A glycine stood out at this site: set in a strand among hydrophobic neighbours, it left room where any other residue would have put a side chain. It belonged to the target, a DUF2004 domain-containing protein from Bacillaceae, and the binder was a nanobody. Every structure and binding effect here was computed, not measured.

Target sequence: MESIQLFTKFMGLHADTAIDERKISFESTELYQDEIDEKLIPIMHLKQLPNPIQFDTLLYEDDKGNDWIAGIVVNPATNVREYIVLIHNGQPIVNEFLL

Starting nanobody: QVQLQESGGGLVQPGGSLRLSCAASGSGHTIIIVGWYRQTPGNQRELVATINVFRAIRYADSLKGRFTISRENAENTVYLQMNSLKPEDTAIYYCKYQTGGEDGEDNGYWGQGTQVTVSS

Structure prediction before any mutation:
């Protein structure tokens, strides 16, 4: 539901690391679709998303030094979280719809 | 392979400004994080600023408000605007690009550095 809970959930599915939510950085950002690499979000998925796209962008560094970045697409009219990209140590490991 | 070219360094008086640029060229990898780091003799490199693929920005706390990172999408160029420069900002400034390559390891590419000297 909330972007922080989604981030924590997806990190937990991919790593066995204790997560300290107080260390999570949060920023709202906005990108036009032509600024998004197809390796990050495939074109077939982008066609189903708004343009521009509002992201809740979350960053976390775990106690082992691993970097986590999430971009969560938020529909500005409904406040629904529609899509997640999860990046672990520079590798996009999740790019899927949430609905 | 990504190749990085830094420019914009030089000598400037205290209170002055410089704009560093870092241009990336090479194979079309997705760039995940771009940042600037700096190093003084006898010390480890320290973070200055990063901007990620979603345009979220991180600054070292002591530099927030004086330095601004930005990215120009069309040319894969990252800028560091440095204002109100102080002698303690004297350092070699390095850009770093991190890509989402298939190598499986942390694939950071470093520039060779550009000298910034703040002195009367």
């Amino acid at each position: 539901m909330e972007s922080i809970q989604l981030f924590t959930k997806f990190m937990g599915l991919h790593a066995d690391t204790a997560i300290d939510e107080r260390k999570i950085s949060f920023e709202s950002t906005e990108l036009y679709q032509d600024e998004i690499d197809e390796k990050l979000i495939p074109i077939m998925h982008l066609k189903q998303l708004p343009n521009p796209i509002q992201f809740d962008t979350l960053l976390y560094e775990d106690d082992k030094g691993n970097d986590w970045i999430a971009g969560i697409v938020v529909n500005p009219a409904t406040n629904v979280r529609e899509y997640i990209v999860l990046i672990h140590n520079g590798q996009p490991i999740v790019n899927e719809f949430l609905l | 392979q990504v190749q990085l070219q830094e420019s914009g360094g030089g000598l400037v008086q205290p209170g002055g400004s410089l704009r560093l640029s870092c241009a990336a060229s090479g194979s079309g990898h997705t760039i995940i994080i771009v940042g600037w780091y700096r190093q003084t003799p006898g010390n480890q490199r320290e973070l200055v600023a990063t901007i990620n693929v979603f345009r979220a920005i991180r600054y070292a706390d002591s530099l927030k408000g004086r330095f601004t990172i930005s990215r120009e999408n069309a040319e894969n160029t990252v800028y560091l605007q440095m204002n109100s420069l102080k002698p303690e900002d004297t350092a070699i400034y390095y850009c770093k690009y991190q890509t989402g390559g298939e190598d499986g390891e942390d694939n950071g590419y470093w520039g060779q550095g550009t000298q910034v000297t703040v002195s009367s």

Numbering is sequential along each chain, not by an antibody scheme, and residues are the binder's unless marked as the target's. The glycine was target G71. F54 of CDR2 lay against it, surrounded by target L40, F55, T57, I69, A70, V85 and I87, while CDR1 reached target D37, I69, I87 and G90. Each trial began from the parent, the best design up to that point.

## Trial 1: I33H and I57M

With I33H and I57M, predicted affinity was lower. Histidine still rested against target I69, and methionine kept the backbone hydrogen bond to target E27. A polar ring may suit that hydrophobic neighbour less well, but the unchanged contacts did not explain the loss.

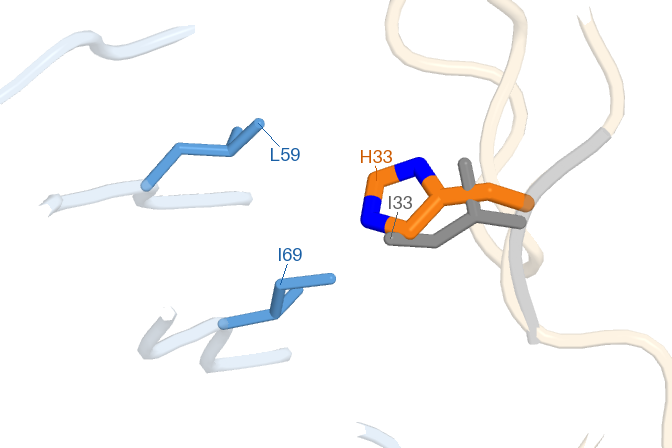
I33H near target L59 and I69, with the old side chain gray, the new one orange and target residues blue. These views use one predicted model apiece and draw its polar contacts as dashes; only those that persist from model to model count as bonds in the text.

## Trial 2: G28R and T30S

The CDR1 replacements G28R and T30S lowered predicted affinity. Serine stayed against target D37 but lost threonine's hydrogen bond to it, a plausible cost. Arginine, like glycine, only grazed target K39.

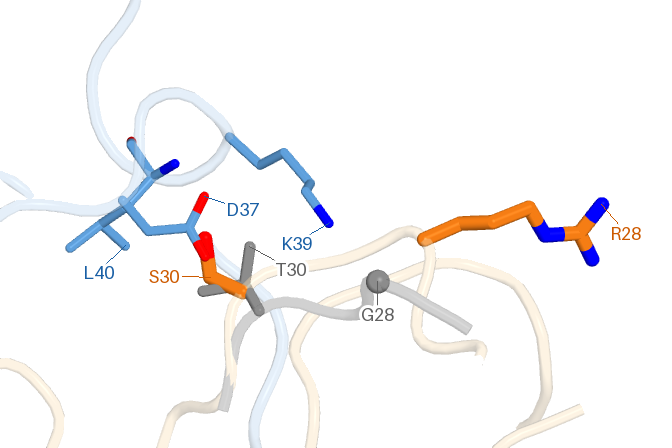
T30S and G28R beside target D37, K39 and L40.

## Trial 3: G28E and G101L

Predicted affinity was lower after G28E and G101L. E28 gained a backbone hydrogen bond to target K39, but L101 in CDR3 gave up glycine's light touch on target Q91, and framework N73 lost its hydrogen bond to target E35. The losses may have outweighed the gain.

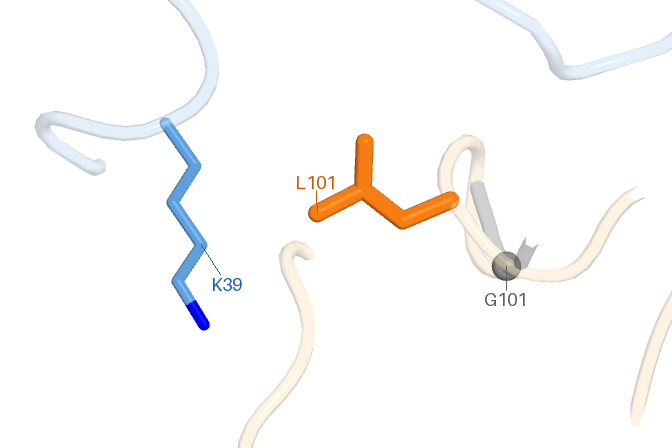
G101L, shown with target K39.

## Trial 4: R55G and D106Y

R55G with D106Y gave higher predicted affinity, and both were carried forward. D106 had made no lasting contact, whereas tyrosine hydrogen-bonded to target D67 and lay against it and target N89 and G90. A neutral ring bearing a donor probably suited this acidic spot better than another carboxylate. G104 also gained a backbone hydrogen bond to target N89, and the N73 bond moved to the backbone of target E35. G55 surrendered arginine's packing against target L31, and its share in the result could not be separated.

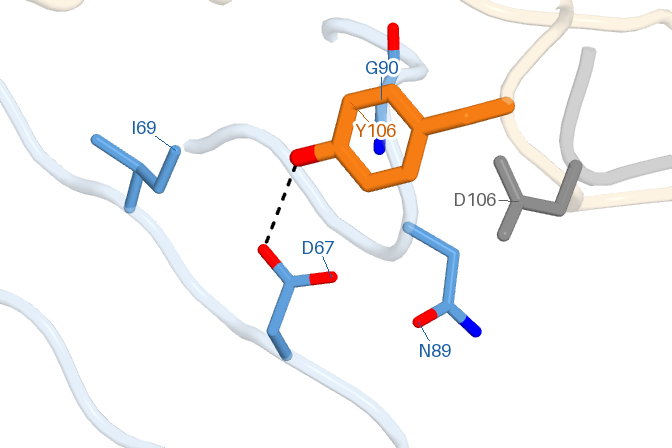
D106Y among target D67, I69, N89 and G90.

## Trial 5: G28E and R58L

G28E and R58L left predicted affinity essentially unchanged, so the parent stayed. In this parent G28 had a backbone hydrogen bond to target K39, which glutamate reduced to a glancing contact. Leucine lost arginine's faint contacts with target S25 and L59. Neither loss appeared to matter much here.

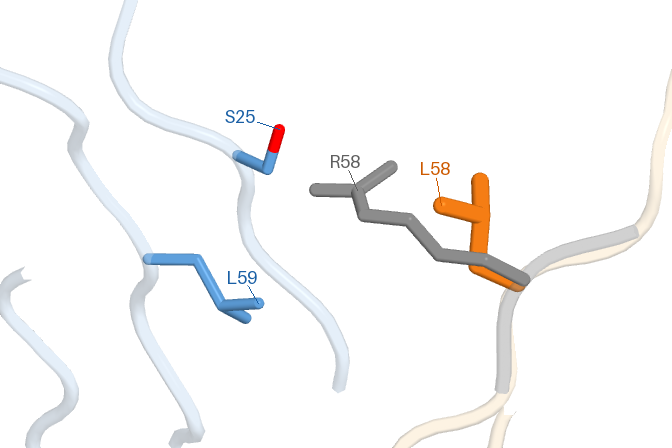
R58L near target S25 and L59.

## Trial 6: F54D and G101Q

Predicted affinity was far lower with F54D and G101Q, and the nanobody could not be placed reliably. F54 had filled the hydrophobic pocket and made a backbone hydrogen bond to target T29, while the G101 backbone had bonded to target Q91. Burying a charge in place of the ring was the likelier problem, though glutamine may have contributed.

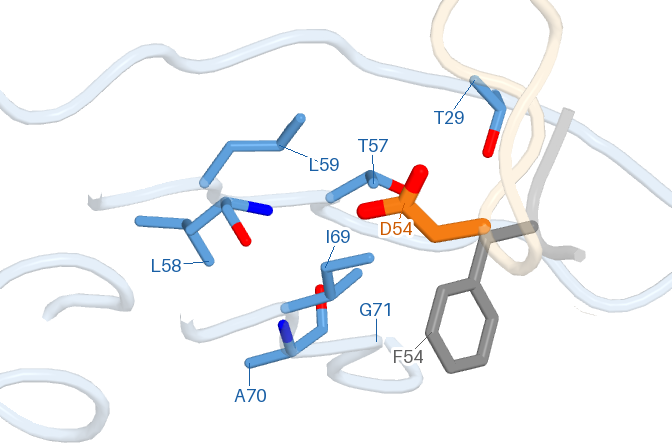
F54D laid onto the parent's pose, with target T29, T57, I69, A70 and G71.

## Trial 7: T30I and Q98R

The pair T30I and Q98R produced higher predicted affinity and entered the parent. Threonine had leaned on target D37; isoleucine instead met target K39, L40 and P92, whose aliphatic carbons plausibly favored a nonpolar partner. Position 98 had no persistent contact before or after. G101 gained a backbone-to-backbone hydrogen bond with target G90 as G104 lost its bond to target N89, so the benefit may have come from either loop.

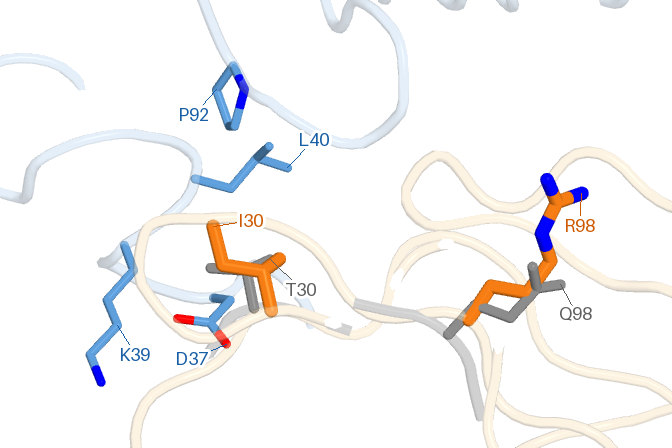
T30I and Q98R, with target D37, K39, L40 and P92.

## Trial 8: N52D and G55R

Combining N52D with the reversion G55R lowered predicted affinity. Arginine packed against target L31 and formed a salt bridge with target E35, while D52 only brushed target I69. R58 turned to target S25 and L59, abandoning its salt bridge with target E27. Two backbone hydrogen bonds also went, I57 to target E27 and G101 to target G90. The new contacts apparently did not repay those losses.

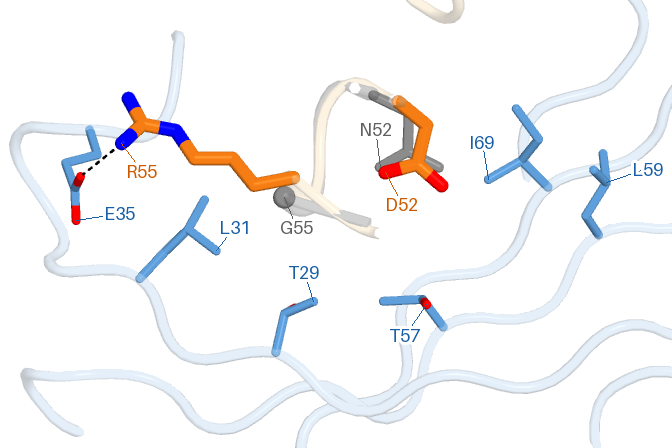
G55R and N52D near target T29, L31, E35, T57, L59 and I69.

## Trial 9: I30M and F54I

I30M and F54I sent predicted affinity far lower. No dependable pose emerged, so the new contacts were unknown. Both residues remained hydrophobic, but branched isoleucine probably could not fill the space of a flat ring, and methionine may have fitted less well against target K39, L40 and P92.

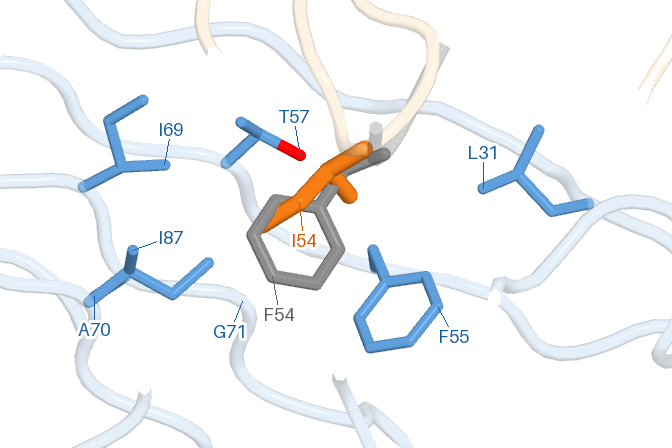
F54I among target F55, T57, I69, A70, G71 and I87.

## Trial 10: G28D and G101N

Replacing two glycines, through G28D and G101N, gave much lower predicted affinity. Position 28 still just grazed target K39. N101, however, lost both backbone hydrogen bonds, to target G90 and Q91, and merely skimmed target N89 and Q91. Glycine may have let CDR3 approach more closely.

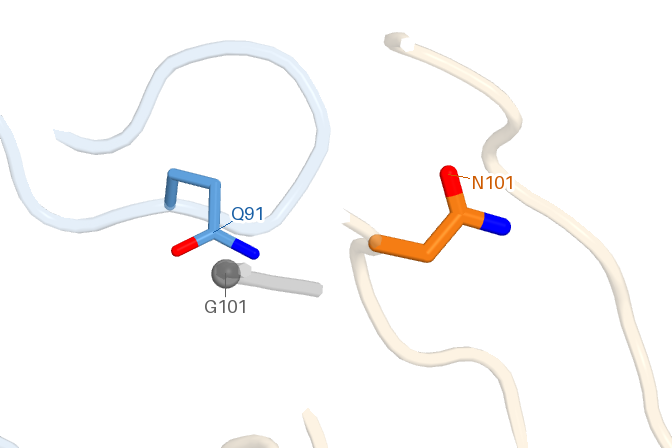
G101N near target Q91, with the parent laid onto the new pose.

## Trial 11: I32A and F54V

For I32A with F54V, predicted affinity was far lower, and no trustworthy complex was modelled. I32 and F54 had both rested on target I87, so shrinking them together presumably left too little nonpolar surface to cover that patch.

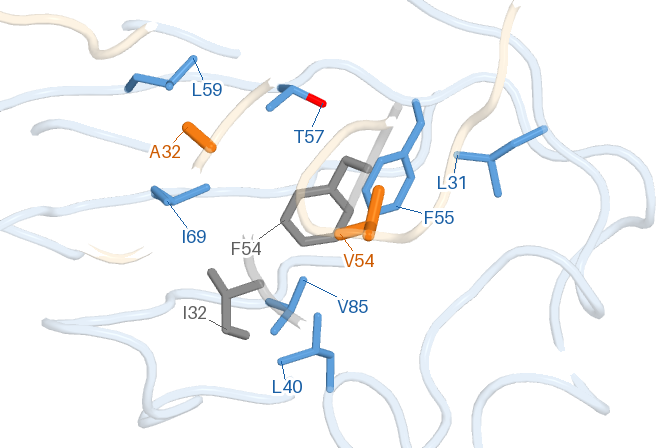
F54V and I32A, with target L40, F55, T57, I69 and V85.

## Trial 12: F54T and G101N

F54T and G101N came out lower in predicted affinity. Threonine kept the backbone bond to target T29 and added a hydrogen bond to target T57, but the ring's packing vanished, as did that of I32 on target I87 and A56 on target T57. N101 held the bond to target Q91 but not to target G90. Threonine's new bond may have softened the loss, though the contacts left unclear why this pair suffered less than G28D with G101N.

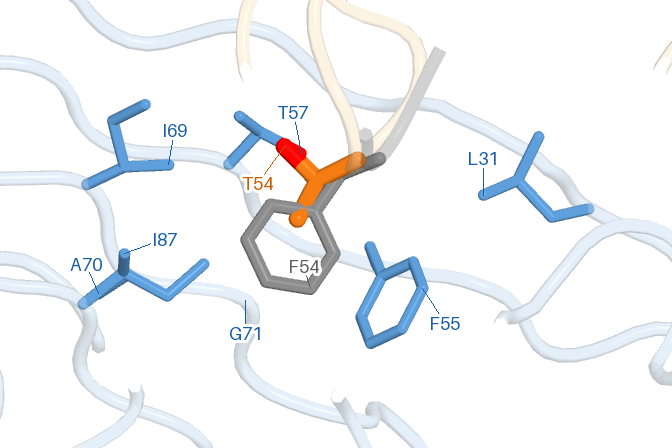
F54T among target F55, T57, I69, A70, G71 and I87.

## Trial 13: G28A and I33L

Much lower predicted affinity followed G28A and I33L. Alanine brushed target K39 as glycine had, but leucine no longer engaged target I69. A56 came off target T57, and the backbone bonds from I57 to target E27 and G101 to target G90 disappeared. These small chemical changes seem to have disturbed the seating of several loops.

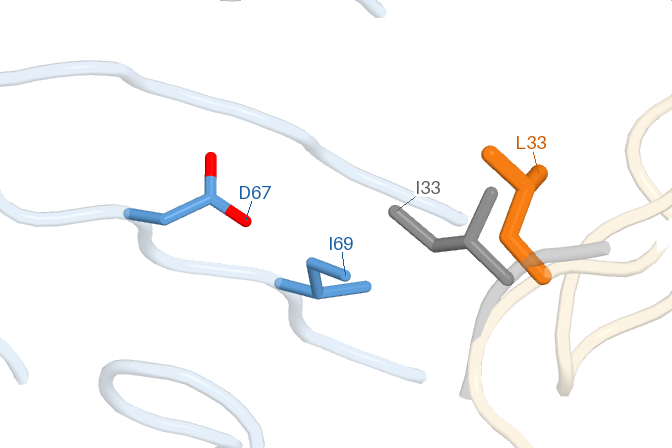
I33L beside target D67 and I69.

## Trial 14: A56P and R58Y

With A56P and R58Y, predicted affinity dropped far below the parent's, and the binding mode became uncertain. A56 had nestled against target E27 and T57, and R58 had formed a salt bridge with target E27. Tyrosine could not supply that charge, and proline may have distorted the backbone next to the hydrogen bond made by I57.

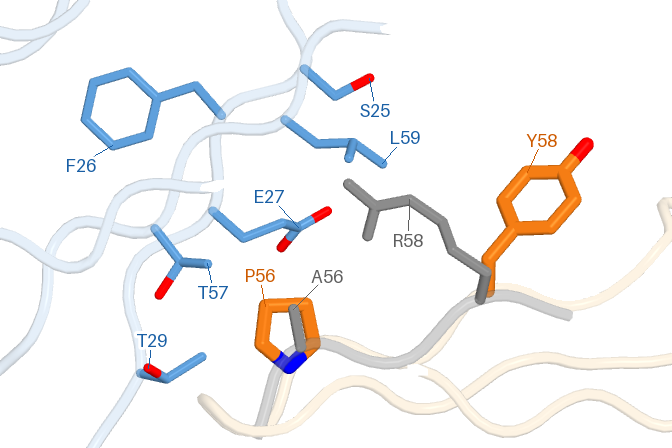
A56P and R58Y near target S25, E27, T29, T57 and L59.

## Trial 15: H29G and Y106I

H29G together with Y106I made predicted affinity far lower. Isoleucine, with neither ring nor hydroxyl, retained none of tyrosine's contacts with target D67, N89 and G90, and A56 slipped off target E27. G29 made no lasting contact, but histidine had only skimmed target D37 and K39, so losing the tyrosine looked the likelier cause.

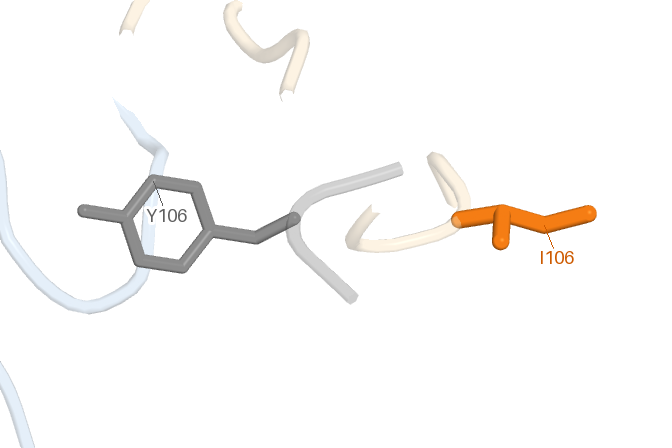
Y106I, with the parent laid onto the new pose and no target residue near enough to draw.

## Trial 16: I30Y and V53I

Predicted affinity was much lower for I30Y and V53I. Tyrosine lay against target D37 and K39, leaving target L40 and P92, and G101 lost its bond to target G90. I53 met target L40 just as valine had. Two larger side chains may have crowded this corner.

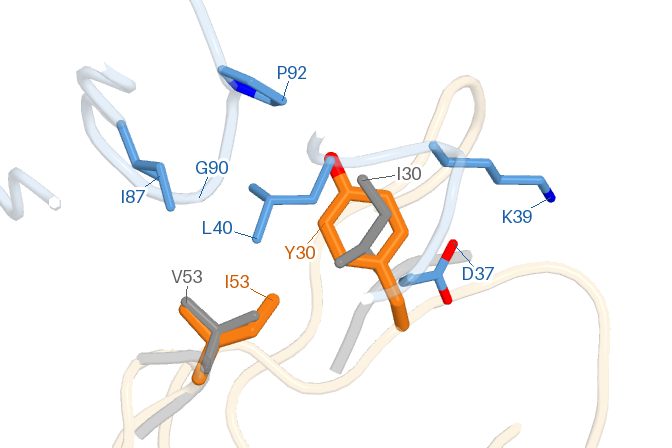
I30Y and V53I, with target D37, K39, L40, I87, G90 and P92.

## Trial 17: I30T and Y106D

The reversions I30T and Y106D resulted in far lower predicted affinity. Threonine touched target D37 and L40 but not target K39 or P92. Aspartate lost all of tyrosine's contacts, perhaps repelled by target D67, and R58 lost its salt bridge with target E27. A backbone bond from G28 to target K39 and packing of R98 against target N89 appeared but evidently did not compensate.

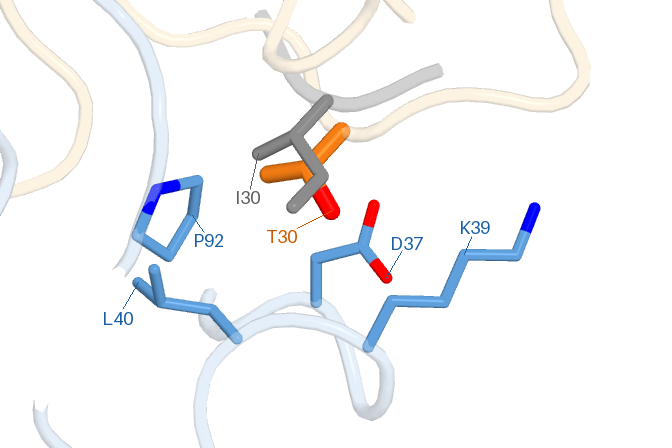
I30T beside target D37, K39, L40 and P92.

## Trial 18: H29G and I57T

Predicted affinity was higher with H29G and I57T, and both were kept. Threonine preserved the backbone hydrogen bond to target E27, while glycine grazed target D37 and lost histidine's faint contact with target K39. These contacts did not explain the gain. Still, the presence of H29G here strengthened the suspicion that Y106I had caused the loss in trial 15.

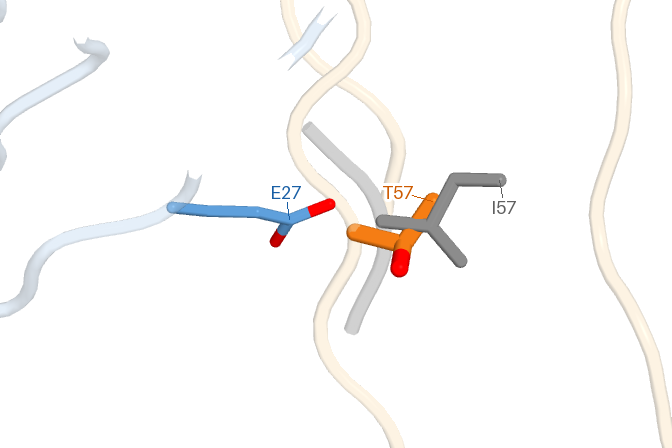
I57T beside target E27.

## The final design

Trial 18 gave the best design, with far higher predicted affinity than the start and a confidently modelled interface. It carried H29G, T30I, R55G, I57T, Q98R and D106Y. In this model I30 lay against target D37, K39 and L40, R58 hydrogen-bonded to target S25, and R98 formed a salt bridge with target D67.

Final nanobody: QVQLQESGGGLVQPGGSLRLSCAASGSGGIIIIVGWYRQTPGNQRELVATINVFGATRYADSLKGRFTISRENAENTVYLQMNSLKPEDTAIYYCKYRTGGEDGEYNGYWGQGTQVTVSS

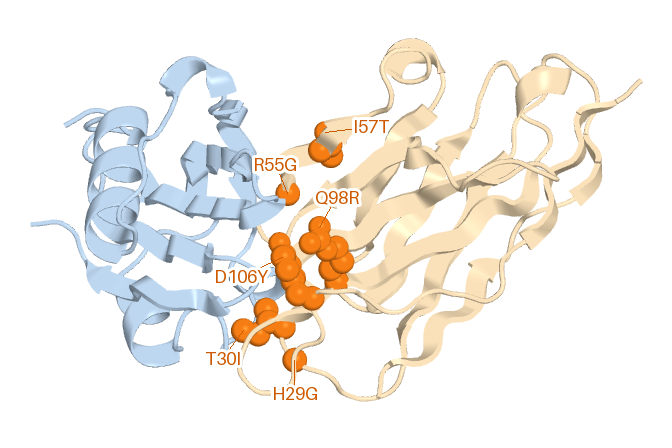
The final complex, with the target pale blue, the binder pale orange and side chains that differ from the start as orange spheres.

## What this target wants

Above all, the predictions favored phenylalanine at binder position 54, in the hydrophobic pocket over target G71. Aliphatic side chains supported it: I30 and V53 at target L40, I32 at target I87, and I33 at target I69. At a second patch, around target D67, N89 and G90, they favored the ring and hydroxyl of Y106, accompanied by the positive charge of R98. Backbone hydrogen bonds completed the interface, from F54 and position 57 to target T29 and E27 respectively, and from G101 to target G90 and Q91.

The predictions argued against smaller or charged residues at 54, aspartate or isoleucine at 106, and any of the tested replacements for I33 or G101. Designs with bulkier residues at 30 or proline at 56 also fared poorly. Because replacements always came in pairs, each preference remained an inference, but the favored designs all preserved the hydrophobic core and the CDR2 backbone bonds.